Nanobody design against an Alicyclobacillus 4a-hydroxytetrahydrobiopterin dehydratase

This site on 4a-hydroxytetrahydrobiopterin dehydratase presents a largely helical surface where hydrophobic side chains lie among acidic ones. A binder has to cover the nonpolar patches while leaving nearby carboxylates access to water or polar partners.

Target sequence: MDTPVIEEVLQEWLQEHRDWSRQDKRIRKRFRFKTFPESIQFVNQVAEIAEEHNHHPFIQIDFRVVTLELTSWHARGITVLDLQLADKYDALVED

Starting nanobody: QVQLVESGGGLVQPGGSLRLSCAASGFTSDNVIMAWFRQAPGKEREGVSWLNIRRGSTTYVDSVKDRFTISRHNANNTVYLQMNMLKPEDTAIYYCAAFEFPRPSPRSLLLVYWGQGTQVTVSS

Computed backbone of the complex, before any changes:
Amino acid sequence: MDTPVIEEVLQEWLQEHRDWSRQDKRIRKRFRFKTFPESIQFVNQVAEIAEEHNHHPFIQIDFRVVTLELTSWHARGITVLDLQLADKYDALVED
Amino acid sequence: QVQLVESGGGLVQPGGSLRLSCAASGFTSDNVIMAWFRQAPGKEREGVSWLNIRRGSTTYVDSVKDRFTISRHNANNTVYLQMNMLKPEDTAIYYCAAFEFPRPSPRSLLLVYWGQGTQVTVSS
């Protein structure tokens, strides 16, 4: 369910996800990799998740650094779906 | 599994009161925000009031401030919404929601739970 985030949920999520930052109505994180092919592999994994949920982040690739930004246009800001997708993107690089 | 069971909805005259209850169980942590949302006919679902279980803080949107009170039972995870001085514009389906941050290493995932909703109708 695509639900508008209440401010306290966003604040608590950011406390639990200190590598993510908020810029107005977007959340953002930089992911660093040892090699360029690893960064591209990550982007392909992000693309699979984004297609599955029909909800796509802004993606910027600077060599071995990938920046993701998430927001929901129809909700006029950050939604629960944005936070849950960010969790899924973090899971791609954990362990 | 987390379960949210709402009760207390009904028909009431303007100026009346209702108390909604949300019985919650199954959380794996105390890092939970319990919230009441409502959805009026033809409108998007909106947050009304919420309570941070860990911090103990309560929040209200301006349209219900001083009329609604959110509280919790000391012995369990039951959350209440006392609604006083009800107006026709408070007519909506009221949903209990829980936002849980259980602690998996290295970071908590946001888990979201919804009740099925309870109808509140304010009409003469």
């Amino acid at each position: 369910m695509d639900t508008p985030v209440i401010e306290e949920v966003l604040q608590e999520w950011l406390q639990e996800h200190r590598d993510w930052s908020r810029q107005d109505k977007r959340i953002r994180k930089r992911f660093r990799f040892k090699t360029f092919p690893e960064s591209i592999q990550f982007v392909n994994q992000v693309a699979e998740i984004a297609e599955e949920h029909n909800h796509h982040p802004f993606i910027q690739i600077d060599f071995r650094v990938v920046t993701l930004e998430l927001t929901s246009w129809h909700a006029r800001g950050i939604t629960v779906l944005d936070l849950q997708l960010a969790d899924k993107y973090d899971a791609l690089v954990e362990d | 599994q987390v379960q949210l069971v709402e009760s207390g909805g009904g028909l009431v005259q303007p100026g009346g009161s209702l108390r909604l209850s949300c019985a919650a169980s199954g959380f794996t942590s105390d890092n939970v925000i319990m919230a009441w949302f409502r959805q009026a006919p033809g409108k998007e679902r909106e947050g009304v009031s919420w309570l941070n279980i860990r911090r103990g803080s309560t929040t209200y949107v301006d349209s219900v401030k001083d009329r609604f009170t959110i509280s919790r039972h000391n012995a369990n995870n039951t959350v209440y919404l006392q609604m006083n001085m009800l107006k026709p514009e408070d007519t909506a389906i009221y949903y209990c929601a829980a936002f849980e941050f259980p602690r998996p290493s290295p970071r908590s995932l946001l888990l979201v739970y919804w009740g099925q909703g309870t109808q509140v109708t304010v009409s003469s």

Numbering is sequential along each chain, without an antibody scheme. All structures and binding effects here come from computation, with nothing measured. Each candidate changes the binder and is compared with the reference, the best design so far.

The first candidate makes R54F in CDR2, where Arg54 only grazes target Glu12. Introduced into this binder, it is a predicted setback for binding. Phe54 finds no steady contact, and an aromatic ring probably suits these acidic surroundings less than a positive charge does.

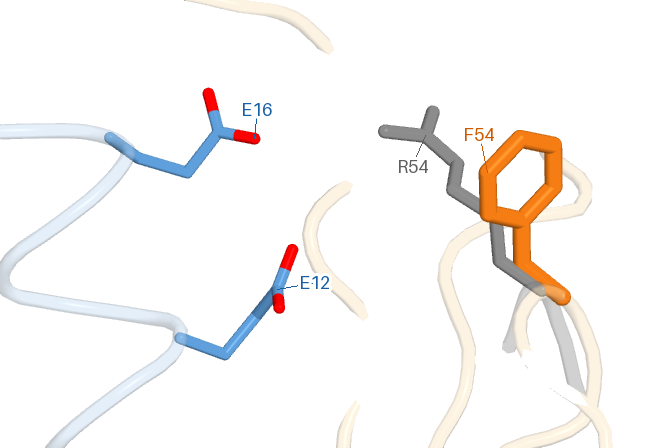
R54F near target Glu12 and Glu16, with the old side chain gray, the new one orange and target residues blue. The close-ups each come from a single predicted structure, whose polar contacts are dashed; some don't hold up in repeat predictions, and the text doesn't count them.

In CDR3, Leu110 packs against target Val9 and Leu83 and makes backbone hydrogen bonds to Gln84 and Asp87. Consider L110Y, which is predicted to worsen binding greatly. Tyr110 reaches target Trp13 and Val80 but loses those bonds, suggesting that the larger ring unseats the loop.

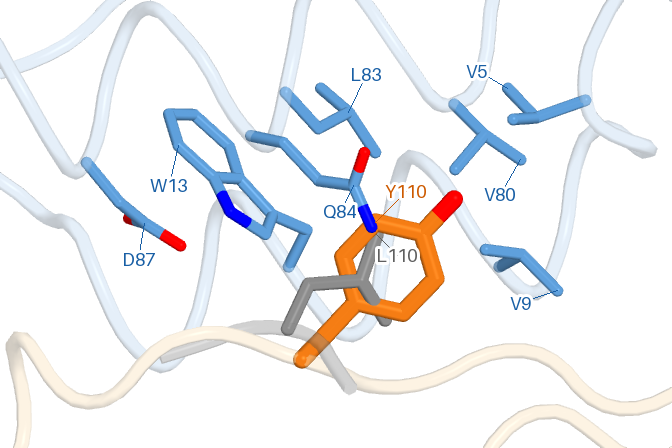
L110Y among target Val9, Trp13, Val80, Leu83, Gln84 and Asp87.

W50Q, S57T and V112R replace residues that respectively pack on target Ile6, hydrogen-bond to Glu8 and cover Val80. Once they are introduced, the predicted interaction weakens sharply. No reliable pose emerges, plausibly because two hydrophobic contacts become polar, though no change is isolated.

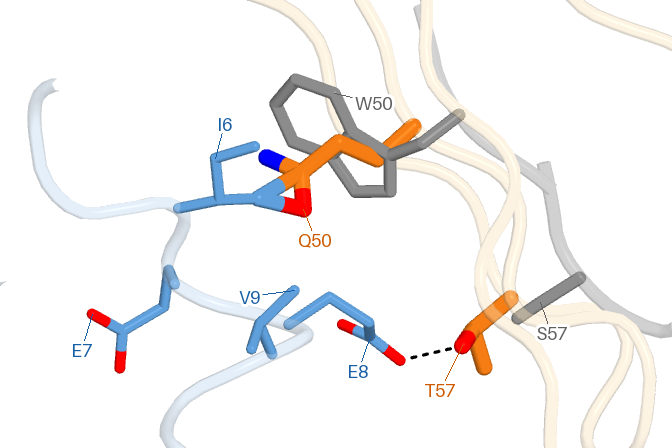
W50Q and S57T near target Ile6, Glu7, Glu8 and Val9.

L110Y returns with V112I, altering the residues on target Val9, Leu83 and Val80. The pair is a large predicted setback. Ile112 keeps Val80, and Tyr110 hydrogen-bonds to target Trp13 and Asp87 without the original backbone bonds. The tyrosine is the likely cause, given its result alone.

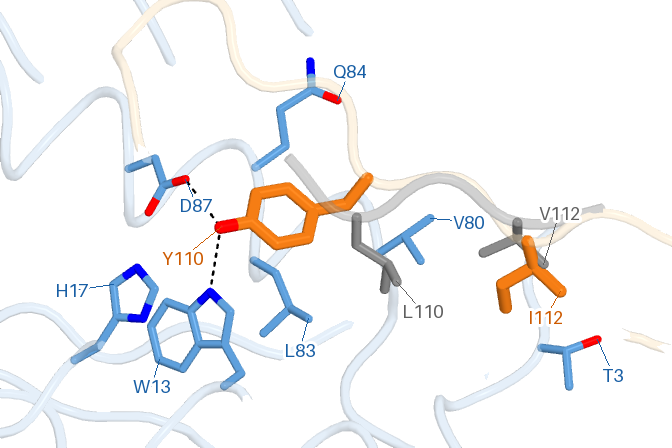
L110Y and V112I near target Trp13, Val80, Leu83 and Asp87, with the old binder laid onto the new pose.

Binder Leu111, in CDR3, has no steady target contact. Consider L111A, which is expected to improve binding. Ala111 merely brushes target Val80 and Gln84, while binder Glu44 gains a salt bridge to target Arg76. Shedding bulk may let the loop settle. This becomes the reference.

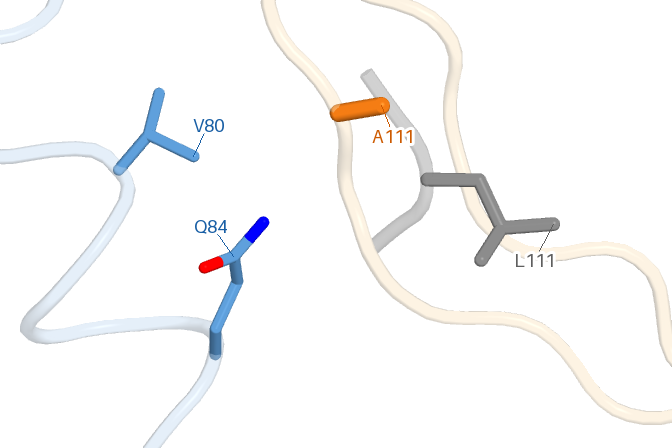
L111A beside target Val80 and Gln84.

F99L, P102L and L110F all fall in CDR3. Phe99 covers target Val5, Ile6, Val9 and Val80, Pro102 grazes Asp87, and Leu110 rests on Val80 and Leu83. Once these changes are made, modelled binding weakens greatly. The pose shifts, Leu99 keeps only Val9, Leu102 has no steady contact, and Phe110 reaches target Trp13. Disrupted hydrophobic packing is the likely cost.

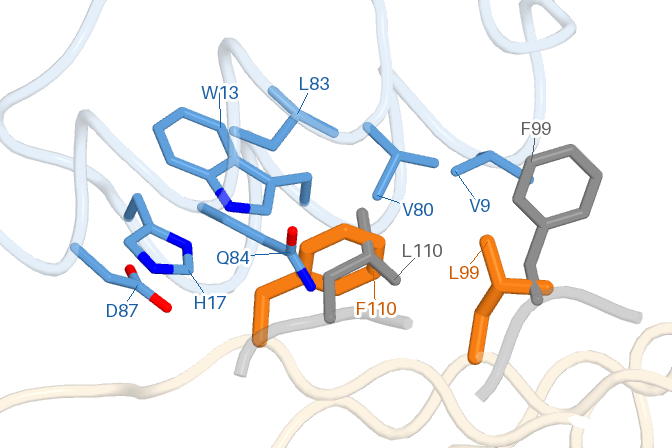
L110F and F99L near target Val9, Trp13, Val80, Leu83, Gln84 and Asp87.

Next come S57R, P106G and S108T. Ser57 skims target Glu8, while Pro106 and Ser108 lack steady contacts. Together they are a predicted improvement. Arg57 forms a salt bridge with Glu8, Thr108 packs and hydrogen-bonds with target Glu16 and His17, and Gly106 stays free. Either new contact could explain the gain, and all three changes enter the reference.

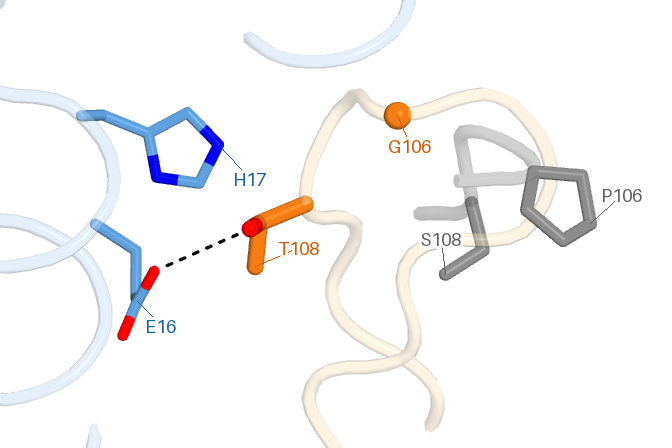
S108T and P106G near target Glu16 and His17, with the old binder laid onto the new pose.

Binder Asn52 hydrogen-bonds to target Glu8, and Ala111 brushes Gln84. Consider N52K with A111R, a pairing predicted to worsen binding. Arg111 finds no steady partner. Lys52 forms a salt bridge with target Glu12, but binder Arg55 loses its own, so the added charge may simply compete.

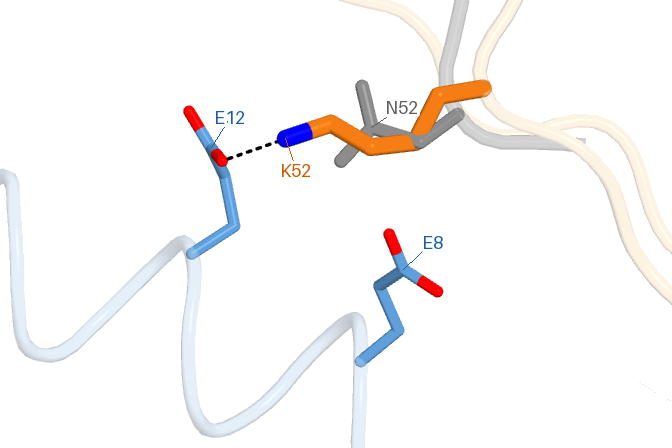
N52K beside target Glu8 and Glu12.

I33V alters a CDR1 residue packed on target Glu8 and Val9, and R55Y replaces a salt-bridge partner of Glu12. Once both are introduced, the computed interaction weakens markedly. Val33 retains only Val9, and Tyr55 hardly reaches Glu12. Lost charge pairing and thinner packing may both contribute.

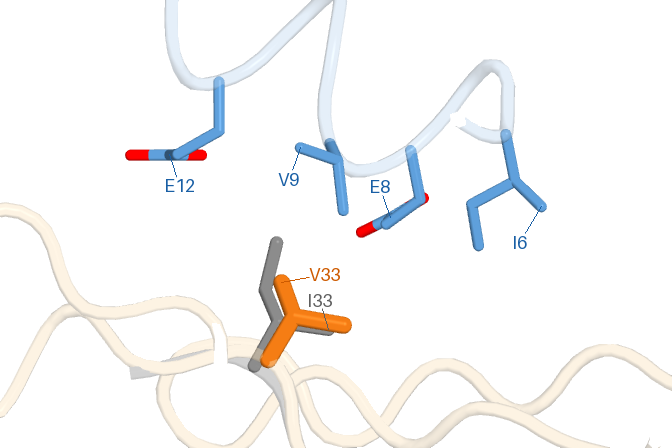
I33V near target Ile6, Glu8, Val9 and Glu12.

F101V and R107V replace a ring lying on target Val9, Glu12 and Trp13 and an arginine resting on Ala91. Introduced together, they are predicted to be about neutral. Val101 keeps Glu12 and Trp13, Val107 has no steady contact, and binder Phe99 gains target Ile6 and Val80, perhaps compensating. The reference stays.

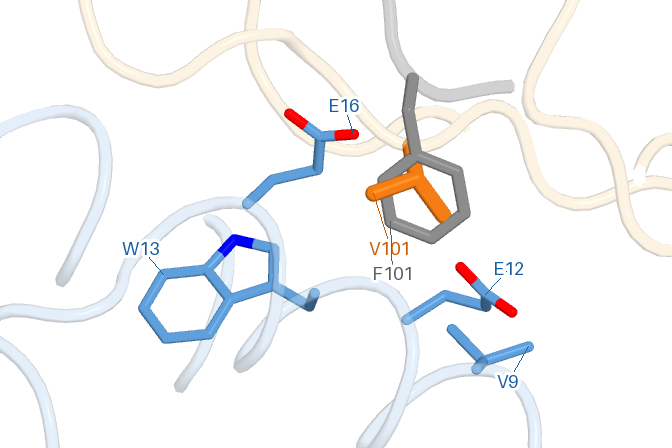
F101V near target Val9, Glu12, Trp13 and Glu16.

Binder Arg54 now pairs with target Glu12 and Glu16, while Phe101 covers Val9, Glu12 and Trp13. Consider R54N with F101N, expected to worsen binding greatly. Asn54 loses both salt bridges, and Asn101 only grazes Glu12. Comparison with valine suggests that position 101 needs nonpolar character, though the lost charge confounds this.

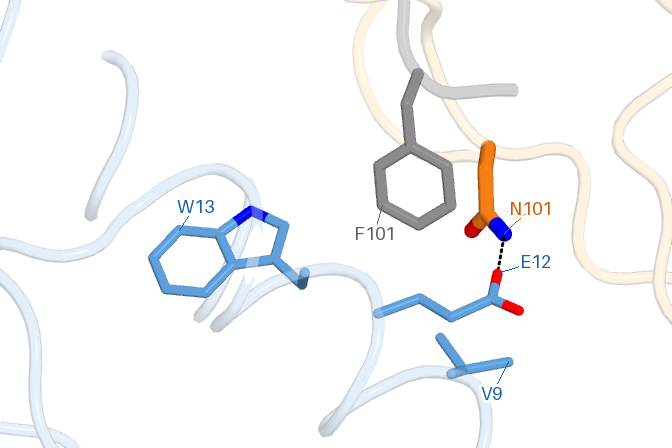
F101N near target Val9, Glu12 and Trp13.

N31I replaces a hydrogen-bond partner of target Glu12, and V112L enlarges the residue on Val80. Once they are introduced, the predicted interaction weakens. Leu112 still packs on Val80, but Ile31 loses steady contact, making the missing hydrogen bond the likelier cause.

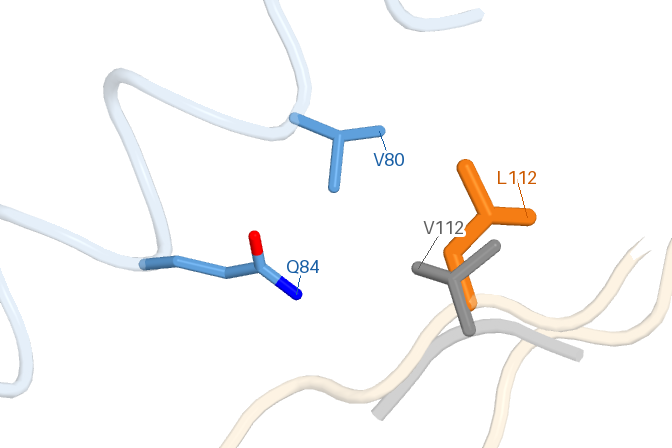
V112L beside target Val80 and Gln84.

P104V and L109I change a proline with no steady contact and a leucine packed on target Asp87. In this binder they are a predicted improvement. Val104 remains free and Ile109 keeps Asp87, so their own contacts explain little. The loop may shift, since binder Arg107 gains a hydrogen bond to the backbone of target Asp90. Both changes join the reference.

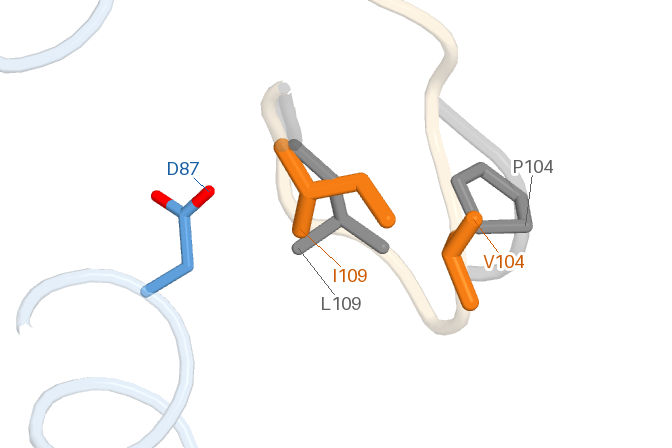
L109I and P104V, shown with target Asp87.

Binder Phe99 covers target Ile6 and Val9, and Leu110 packs on Val9, Leu83 and Gln84. Consider F99Q with L110G, predicted to worsen binding severely. The complex has no dependable pose, probably because both hydrophobic anchors are gone.

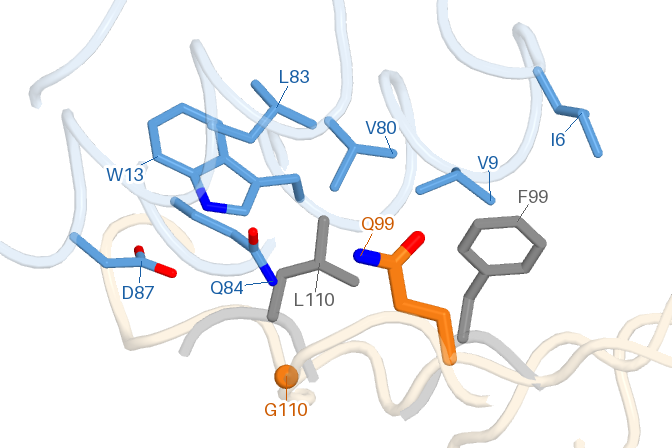
F99Q and L110G near target Ile6, Val9, Trp13 and Leu83, with the variant laid onto the earlier design's pose.

F101W enlarges the ring on target Val9, Glu12 and Trp13. Once it is introduced, modelled binding weakens. Trp101 keeps those contacts and adds target Glu16, but binder Asn31 loses its hydrogen bond to Glu12. The bulkier ring may crowd that polar contact.

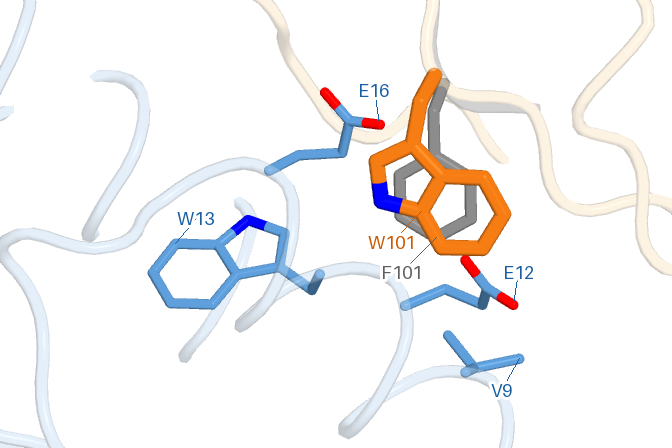
F101W near target Val9, Glu12, Trp13 and Glu16.

R107F, I109S and A111L come together. Arg107 contacts target Asp90 and Ala91 and pairs with Glu94, Ile109 packs on Asp87, and Ala111 brushes Gln84. The set is a predicted setback. Phe107 only packs on Glu94, Ser109 nearly loses Asp87, and Leu111 adds no contact while undoing an earlier gain. Any of these could contribute.

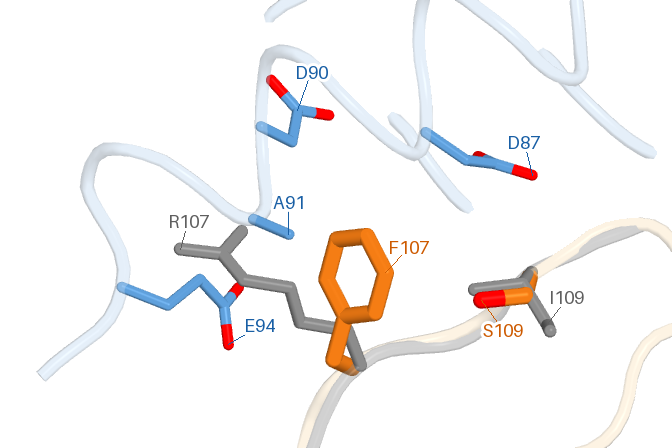
R107F and I109S near target Asp87, Asp90, Ala91 and Glu94.

Binder Arg57 pairs with target Glu8, and Leu110 sits against Val9, Leu83 and Gln84. Consider R57N with L110H, expected to worsen binding substantially. Asn57 keeps only a hydrogen bond to Glu8. His110 preserves the backbone bonds but trades Val9 for target Trp13, suggesting that side-chain fit also matters here.

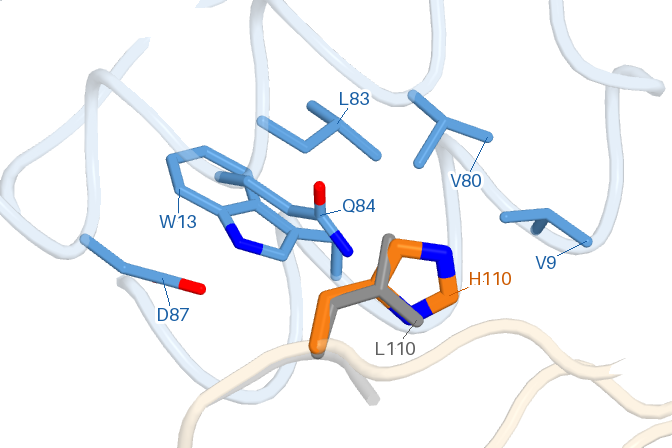
L110H among target Val9, Trp13, Val80, Leu83, Gln84 and Asp87.

R55I, T59A and T108L alter an arginine bonded to target Glu12 and Gln15, a threonine grazing Glu8, and another on Glu16 and His17. Once they are introduced, the predicted interaction weakens sharply. Leu108 keeps its contacts, Ala59 has none that is steady, and Ile55 only skims Glu8. Losing Arg55 is the likeliest cause, as it may be with R55Y.

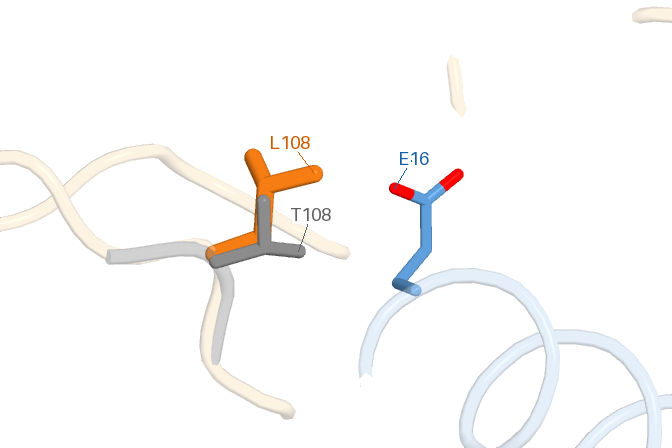
T108L beside target Glu16.

The best design overall carries S57R, P104V, P106G, S108T, L109I and L111A. It is predicted to bind far better than the start, with a confidently modelled interface.

Final nanobody: QVQLVESGGGLVQPGGSLRLSCAASGFTSDNVIMAWFRQAPGKEREGVSWLNIRRGRTTYVDSVKDRFTISRHNANNTVYLQMNMLKPEDTAIYYCAAFEFPRVSGRTILAVYWGQGTQVTVSS

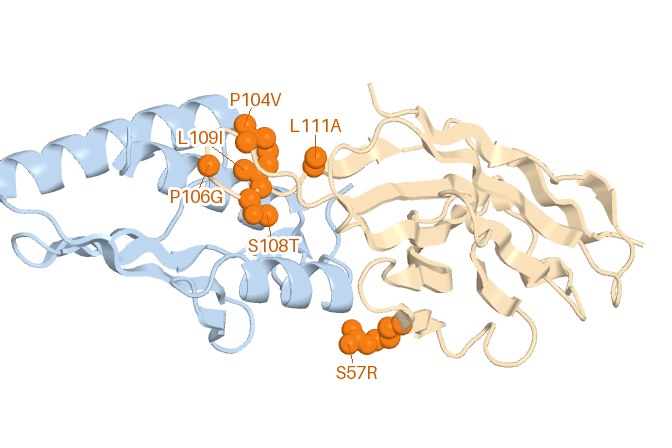
The final complex, with the target pale blue, the binder pale orange and side chains that differ from the start as orange spheres.

The predictions favor a closely fitted hydrophobic center. Binder Leu110 sits on target Val9 and Leu83, with backbone bonds to Gln84 and Asp87, and every candidate replacing it fares far worse. Binder Ile33, Phe37, Trp50, Phe99 and Val112 cover target Ile6, Val9 and Val80 between them. Binder position 101, over target Trp13, appears to want a nonpolar side chain no larger than phenylalanine.

Around that center, the predictions favor binder arginines at 54, 55 and 57 facing target Glu16, Glu12 and Glu8, supported by hydrogen bonds from binder Asn31 and Asn52. In CDR3 they favor a small residue at 111, and the best design uses Thr108 against target Glu16 and His17, while Arg107 seems more replaceable. They disfavor rings at binder position 110, polar residues on the hydrophobic patch, and removal of the CDR2 arginines, although many of these changes are seen only in combination.